The target is a Demequina protein containing a regulator of ribonuclease activity B domain. Its site is a stretch of β-sheet with adjoining loops and flanking helices, and the design set against it is a 72-residue helical minibinder.

Target sequence: MGLFSSLTGGRRKRVEPYGLWSDDAEQLERFVERGGAAEVPRDSEFSVSFSKEEAAREAGKALAEQRMRGELVAPSHGVDEWSILIYGRDQPLVPDFLRETVDMVERVAAEHGGEYEGWVAMYTAQEKAEWGVEPLFED

Starting binder: MIKVNEKPLEEILEQLSPFDAKILKSAIEELEEIQAKGELTESDIENIESDPRIKRIGYEMGLDNLLEEILR

In silico complex, binder last:
């Protein structure tokens, strides 16, 4: 198992200075580029997905045992996967929070045959007002 | 200054994770199917937009009403 991991040059890697997976680091960069102040506490959401209901429900129990708050979302609107949305409440987007949360939710998802799908964060009311973060398709 | 309301839908999808892009595409396809069968109502939009996975995409863009804005 470890031998295959070392032979596949396409593995994800951690990026400095946060120790995040490259995709998660890119998400943070986009958030900051759009004017988000990462050090300001805010709500965030982490997403994991599963092909089977029972796997999602077992992962949900495991996440609850880790004191994570979340919501189970059944397949709907053309999406066949079961999802768990894990909530970060009033937390700054700093390495200790982001890396620790991603590592936890990804580990639990993988243990139950699911996949980690990434994270998003809410802009504050002040940030939205300052940047004109308004409807994308306004005439 | 960042201007998000001047971006075409295609550009928005490119900024999303593959999973989120699939979710948004599926939501738009459902709205288009409803419209093709008849008049698309505010209730139809609200029903689809109430899905937490769709709402979280709006959060990334600072919008609580993402689908309504896409359809304007």

All structures and effects on binding here are computed, not measured. Each variant is compared with its parent, the best design up to that point, and all substitutions are in the binder.

We begin with V4A/D20F. V4 has no stable target contact, and D20, in helix 2, grazes target V120. The predicted interface is far worse than the parent's, with no reliable pose. There may be no room for a ring at position 20, though V4A could contribute.

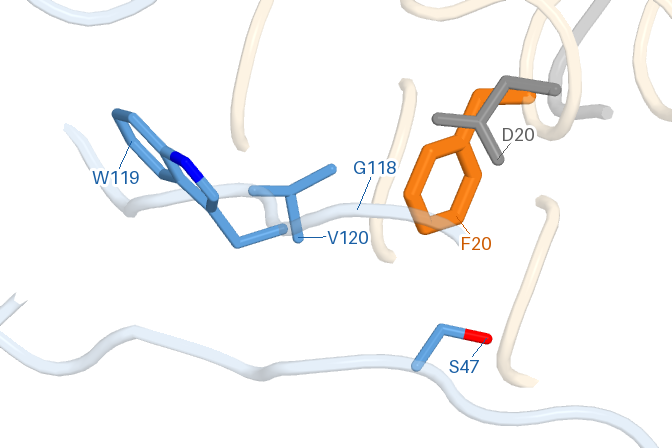
D20F near target S47, W119 and V120, with the old side chain gray, the new one orange and target residues blue. Dashes in these pictures mark polar contacts in a single prediction; the text counts only contacts that most of the models share.

I2L/L9F changes two N-terminal residues that make no steady contact with the target. The variant is predicted to bind about as well as the parent. Neither new side chain engages the target, so the parent stays.

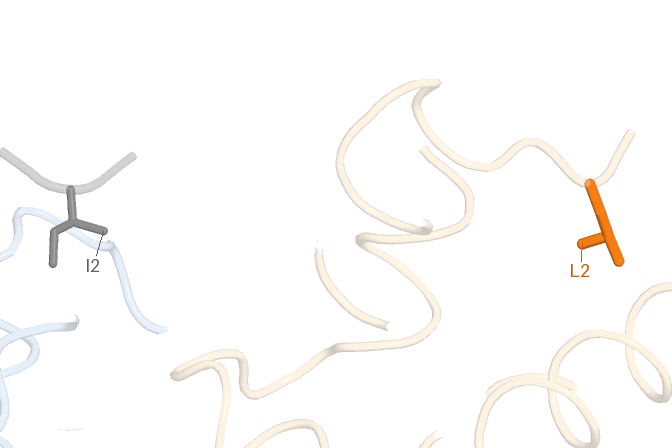
I2L, with the old binder laid onto the new pose and no target residue near enough to draw.

In R53Q/M61S, both in helix 4, M61 has no steady partner. R53 lies against target V73, V79, S83 and L85, hydrogen-bonding to the S76 and S83 side chains and the A74 and E81 backbone. The pair is predicted to be strongly detrimental, and no dependable pose emerges. Glutamine probably lacks the reach and donors to replace arginine's network.

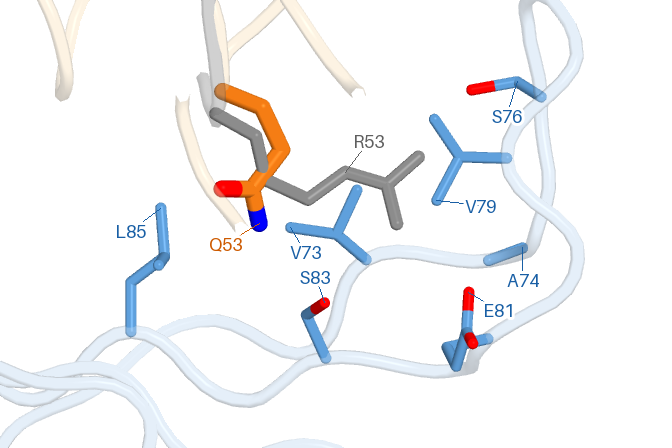
R53Q laid onto the parent's pose, among target V73, S76, S83 and L85.

R56K/I70V alters R56, which salt-bridges target E45 and rests on L85 and V120, and I70, which has no lasting contact. Incorporating it is expected to reduce affinity. Lysine keeps only target V120, the pose shifts, and binder E60 loses its salt bridge to target R34. Positive charge alone seems insufficient at 56.

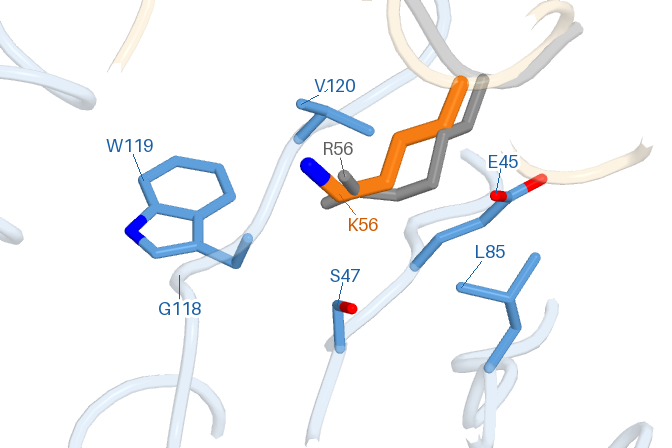
R56K beside target E45, L85 and V120.

Next is E11K/E60S. E11 has no steady partner, while E60 hydrogen-bonds to target Q27, salt-bridges R34 and touches V120. The modelled interface is better, and this becomes the parent. S60 keeps target V120 and bonds to R34 through its own backbone, while K11 brushes target L136. Binder Q15 gains target R30, and binder S17 bonds to the target E117 backbone. A smaller residue at 60 may let the binder settle, or added positive charge may suit this acidic target.

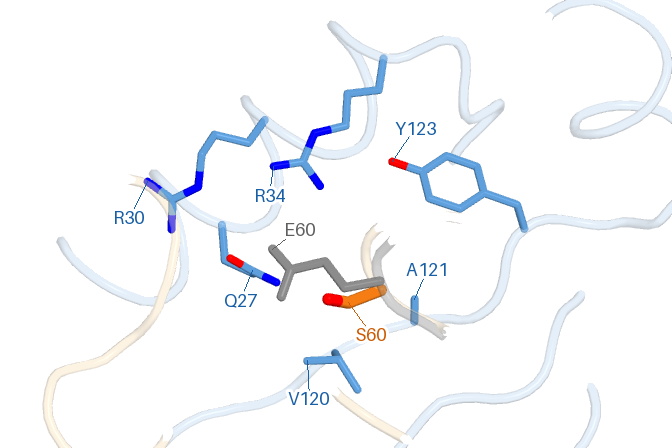
E60S near target Q27, R34 and V120.

S26I/R53I changes S26, which sits on target G78, and R53 with its hydrogen-bond network. The variant is predicted to bind much less tightly than the parent, and cannot be placed with confidence. Isoleucine's side chain offers no hydrogen bonds, a plausible cause at 53, though bulk at 26 may also count.

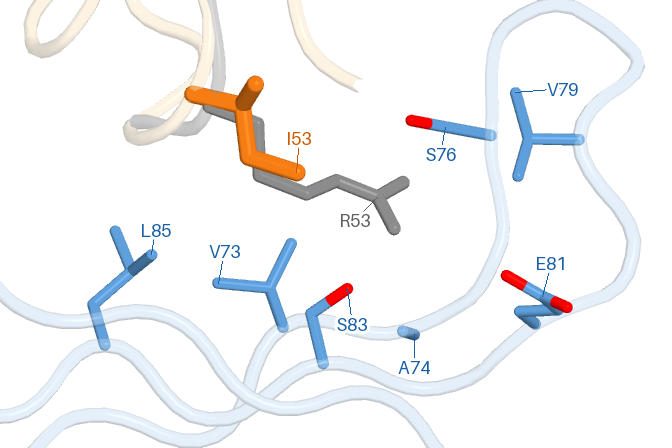
R53I among target V73, S76, V79 and L85.

R56Q/E69D replaces R56, now bonded to both the side chain and backbone of target E45, and E69, which touches target F137. The pair is predicted to be detrimental. D69 keeps its contact, but Q56 merely rests against target E45, and binder R53 loses both bonds to the target backbone. R56 may help hold its neighbour in place.

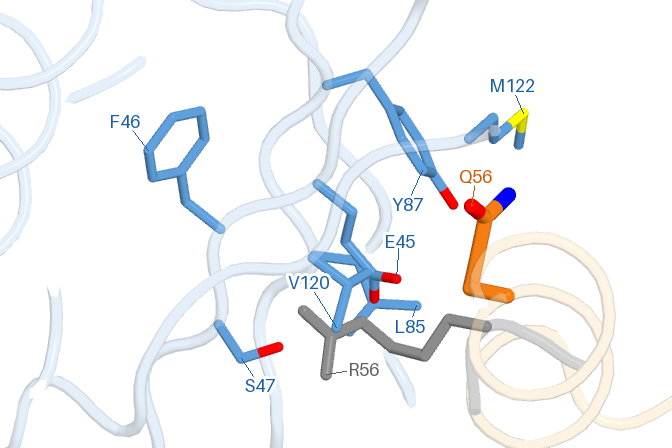
R56Q beside target E45, L85 and V120.

In E30D/S60Y, E30 packs against and hydrogen-bonds to target H77, and S60 meets target R34 and V120. Incorporating both is expected to cut affinity sharply. D30 keeps only the hydrogen bond. Y60 makes extensive contacts with target D43 to E45 and V120 to M122, but the pose moves, and binder Q15 and S17 lose their hold. The ring seems to gain its contacts by displacing the binder.

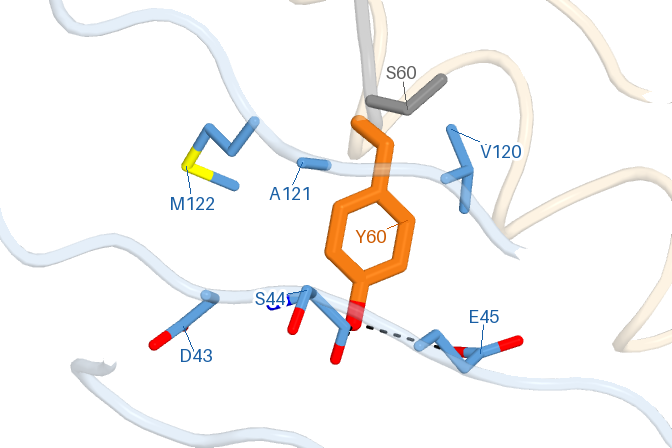
S60Y near target S44, E45, V120 and M122, with the old binder laid onto the new pose.

S26V/Y59D changes the residues lying on target G78 and M122, respectively. The predicted interface is worse than the parent's. Both contacts persist, though binder I48 leaves target H77. Valine may crowd that loop, or aspartate may be a poor partner for methionine; the contacts don't decide it.

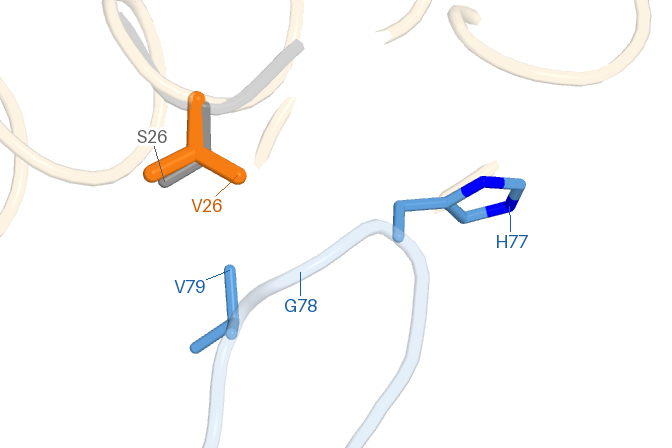
S26V against target H77, G78 and V79.

In P8L/S17N, P8 in helix 1 grazes target L136, and S17, in the following loop, bonds to the target E117 backbone. The variant is predicted to bind more tightly and becomes the parent, retaining E11K/E60S. N17 preserves the bond, and L8 packs against target F137. That added hydrophobic contact is a reasonable explanation, though neither substitution is tested alone.

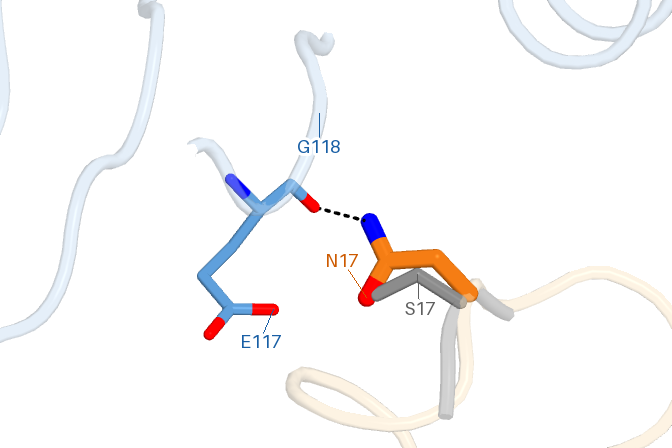
S17N beside target E117 and G118.

K22D/R53K changes K22, salt-bridged to target E81, along with R53 in its pocket. The pair is predicted to be very detrimental. D22 loses its partner, K53 holds only target V73 and S76, and binder F19 slips off target S49 and E81. Lysine apparently cannot reproduce the guanidinium's bonds, and an acid at 22 is ill suited to a glutamate neighbour.

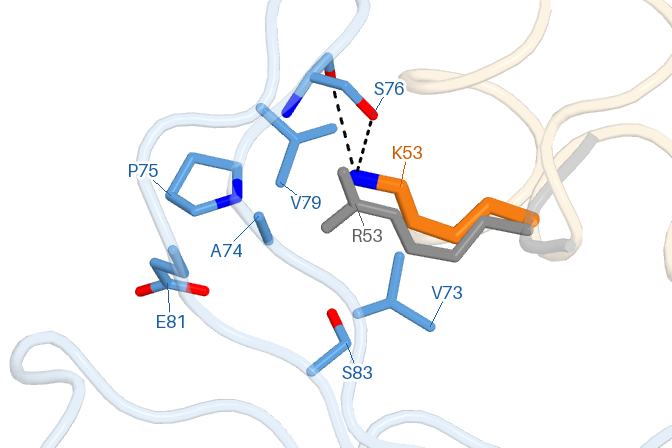
R53K among target V73, S76, E81 and S83.

R53L/R56E replaces both helix 4 arginines, one bonded around target S76 and S83, the other paired with target E45. Incorporating it is expected to lower affinity greatly. L53 retains target V73 and L85 but no hydrogen bonds, and E56 sits close to the like charge of target E45. New contacts from binder S26 to target H77 and G78 evidently don't compensate.

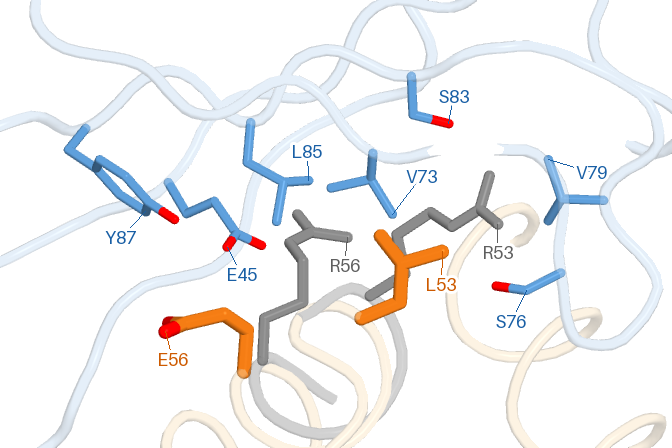
R53L and R56E near target E45, V73 and L85.

D20E/R53E lengthens the acid grazing target V120 and reverses the charge reaching toward target S76 and S83. The computed interface is far worse, with no trustworthy pose. A carboxylate cannot donate hydrogen bonds to backbone carbonyls as arginine does, although D20E may share the blame.

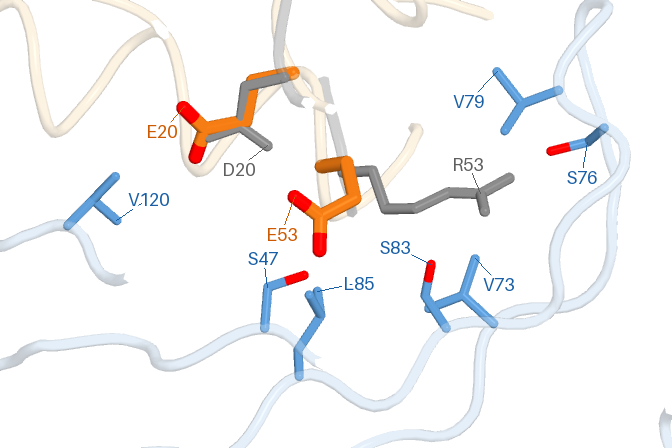
R53E and D20E laid onto the parent's pose, near target S76, S83 and V120.

N47S/R56F changes N47, in helix 3 at the edge of target H77, and R56, the partner of target E45. The variant is predicted to bind less tightly. S47 in the binder stays marginal. F56 packs against target S44, E45, Y87 and V120, but the salt bridge is gone and binder R53 loses its bond to target A74. Packing seems no replacement for the ion pair.

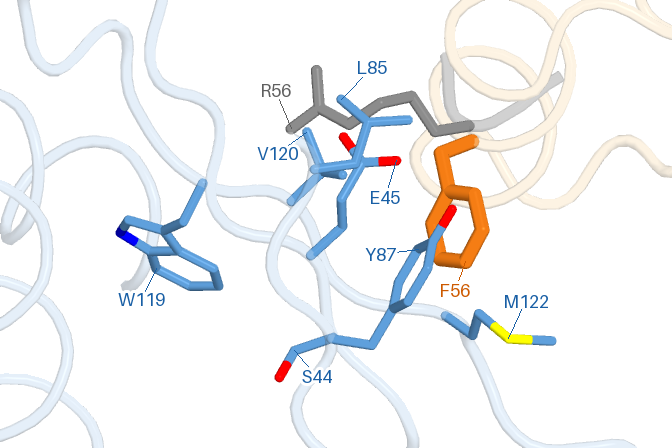
R56F among target S44, E45, Y87 and V120.

In K11E/G62I, K11 lightly touches target F137 and D139, and the loop residue G62 skims target Y123 and K128. The pair is predicted to be highly detrimental. E11 loses contact, while I62 packs against target Y123, K128 and P135, and binder R53 gives up target A74 and S83. Bulk at 62 may lever helix 4 out of position, and the restored acid at 11 may also cost something.

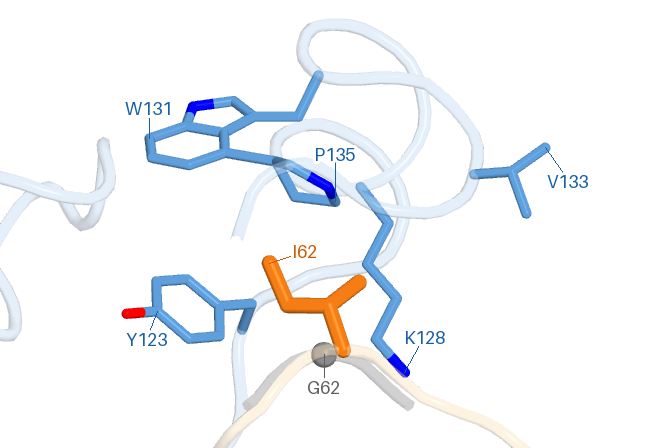
G62I beside target Y123, K128 and P135.

F19E/K22A changes two helix 2 residues: F19 covers target S49, V79, E81 and E117, and K22 pairs with target E81. Incorporating it is expected to weaken binding substantially. E19 lies near the like charge of target E117, and A22 makes no steady contact. Repulsion, lost packing and the missing salt bridge probably add up.

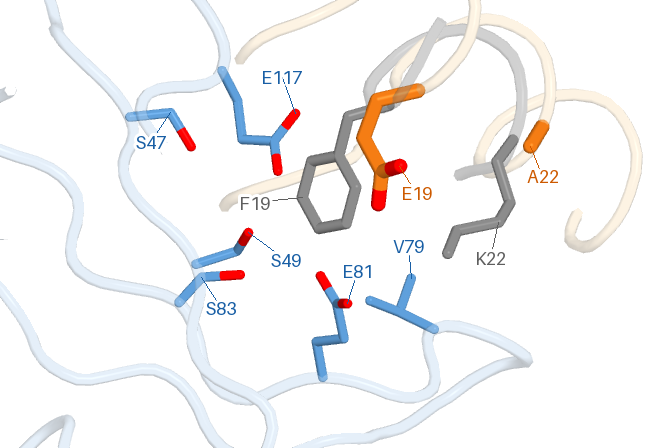
F19E and K22A near target S49, V79, E81 and E117.

In I23R/M61I, I23 rests on target V79, and M61 now lies against target R34 and F137. The modelled interface is worse than the parent's. R23 keeps target V79 and salt-bridges E117, but binder K22 loses its bridge and binder F19 leaves target S49 and E81. I61 only skims the target. The new ion pair seems to come at the expense of established contacts.

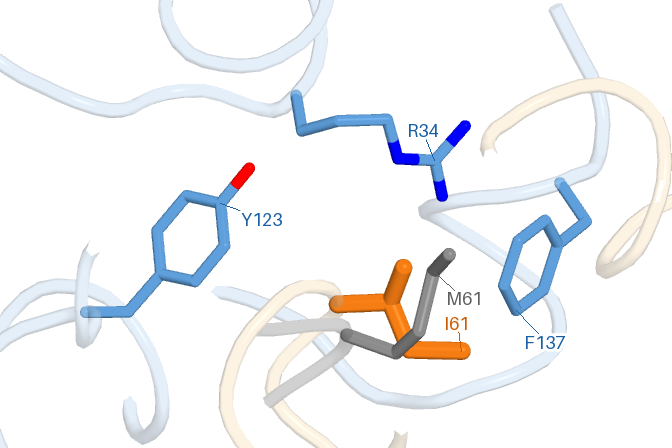
M61I near target R34, Y123 and F137.

The best design overall is therefore P8L/E11K/S17N/E60S, predicted to bind better than the start, with a confidently modelled interface.

Final binder: MIKVNEKLLEKILEQLNPFDAKILKSAIEELEEIQAKGELTESDIENIESDPRIKRIGYSMGLDNLLEEILR

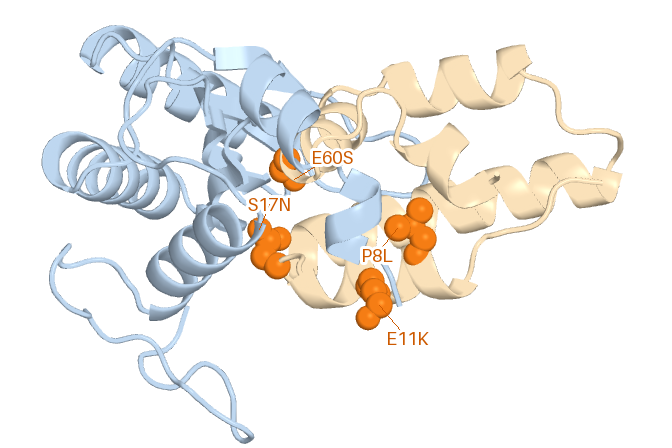
The final complex, with the target pale blue, the binder pale orange and side chains that differ from the start as orange spheres.

Since every variant pairs two substitutions, preferences at single positions remain inferences. Above all, the predictions favor arginine at binder position 53, packing against target V73, V79 and L85 while bonding to the nearby serines and backbone, and arginine at 56 for target E45. Every variant replacing either fares worse, even with lysine. They also favor an aromatic residue at 19 and a positive charge at 22, beside target E81.

Around this core, the favored binder has hydrophobic L8, I12 and M61 against target F137, a hydrogen bond from position 17 to the target E117 backbone, and small residues at 20, 26, 60 and 62. The predictions argue against acids facing target E45, E81 or E117, and against large side chains that win local contacts while disturbing the rest of the interface.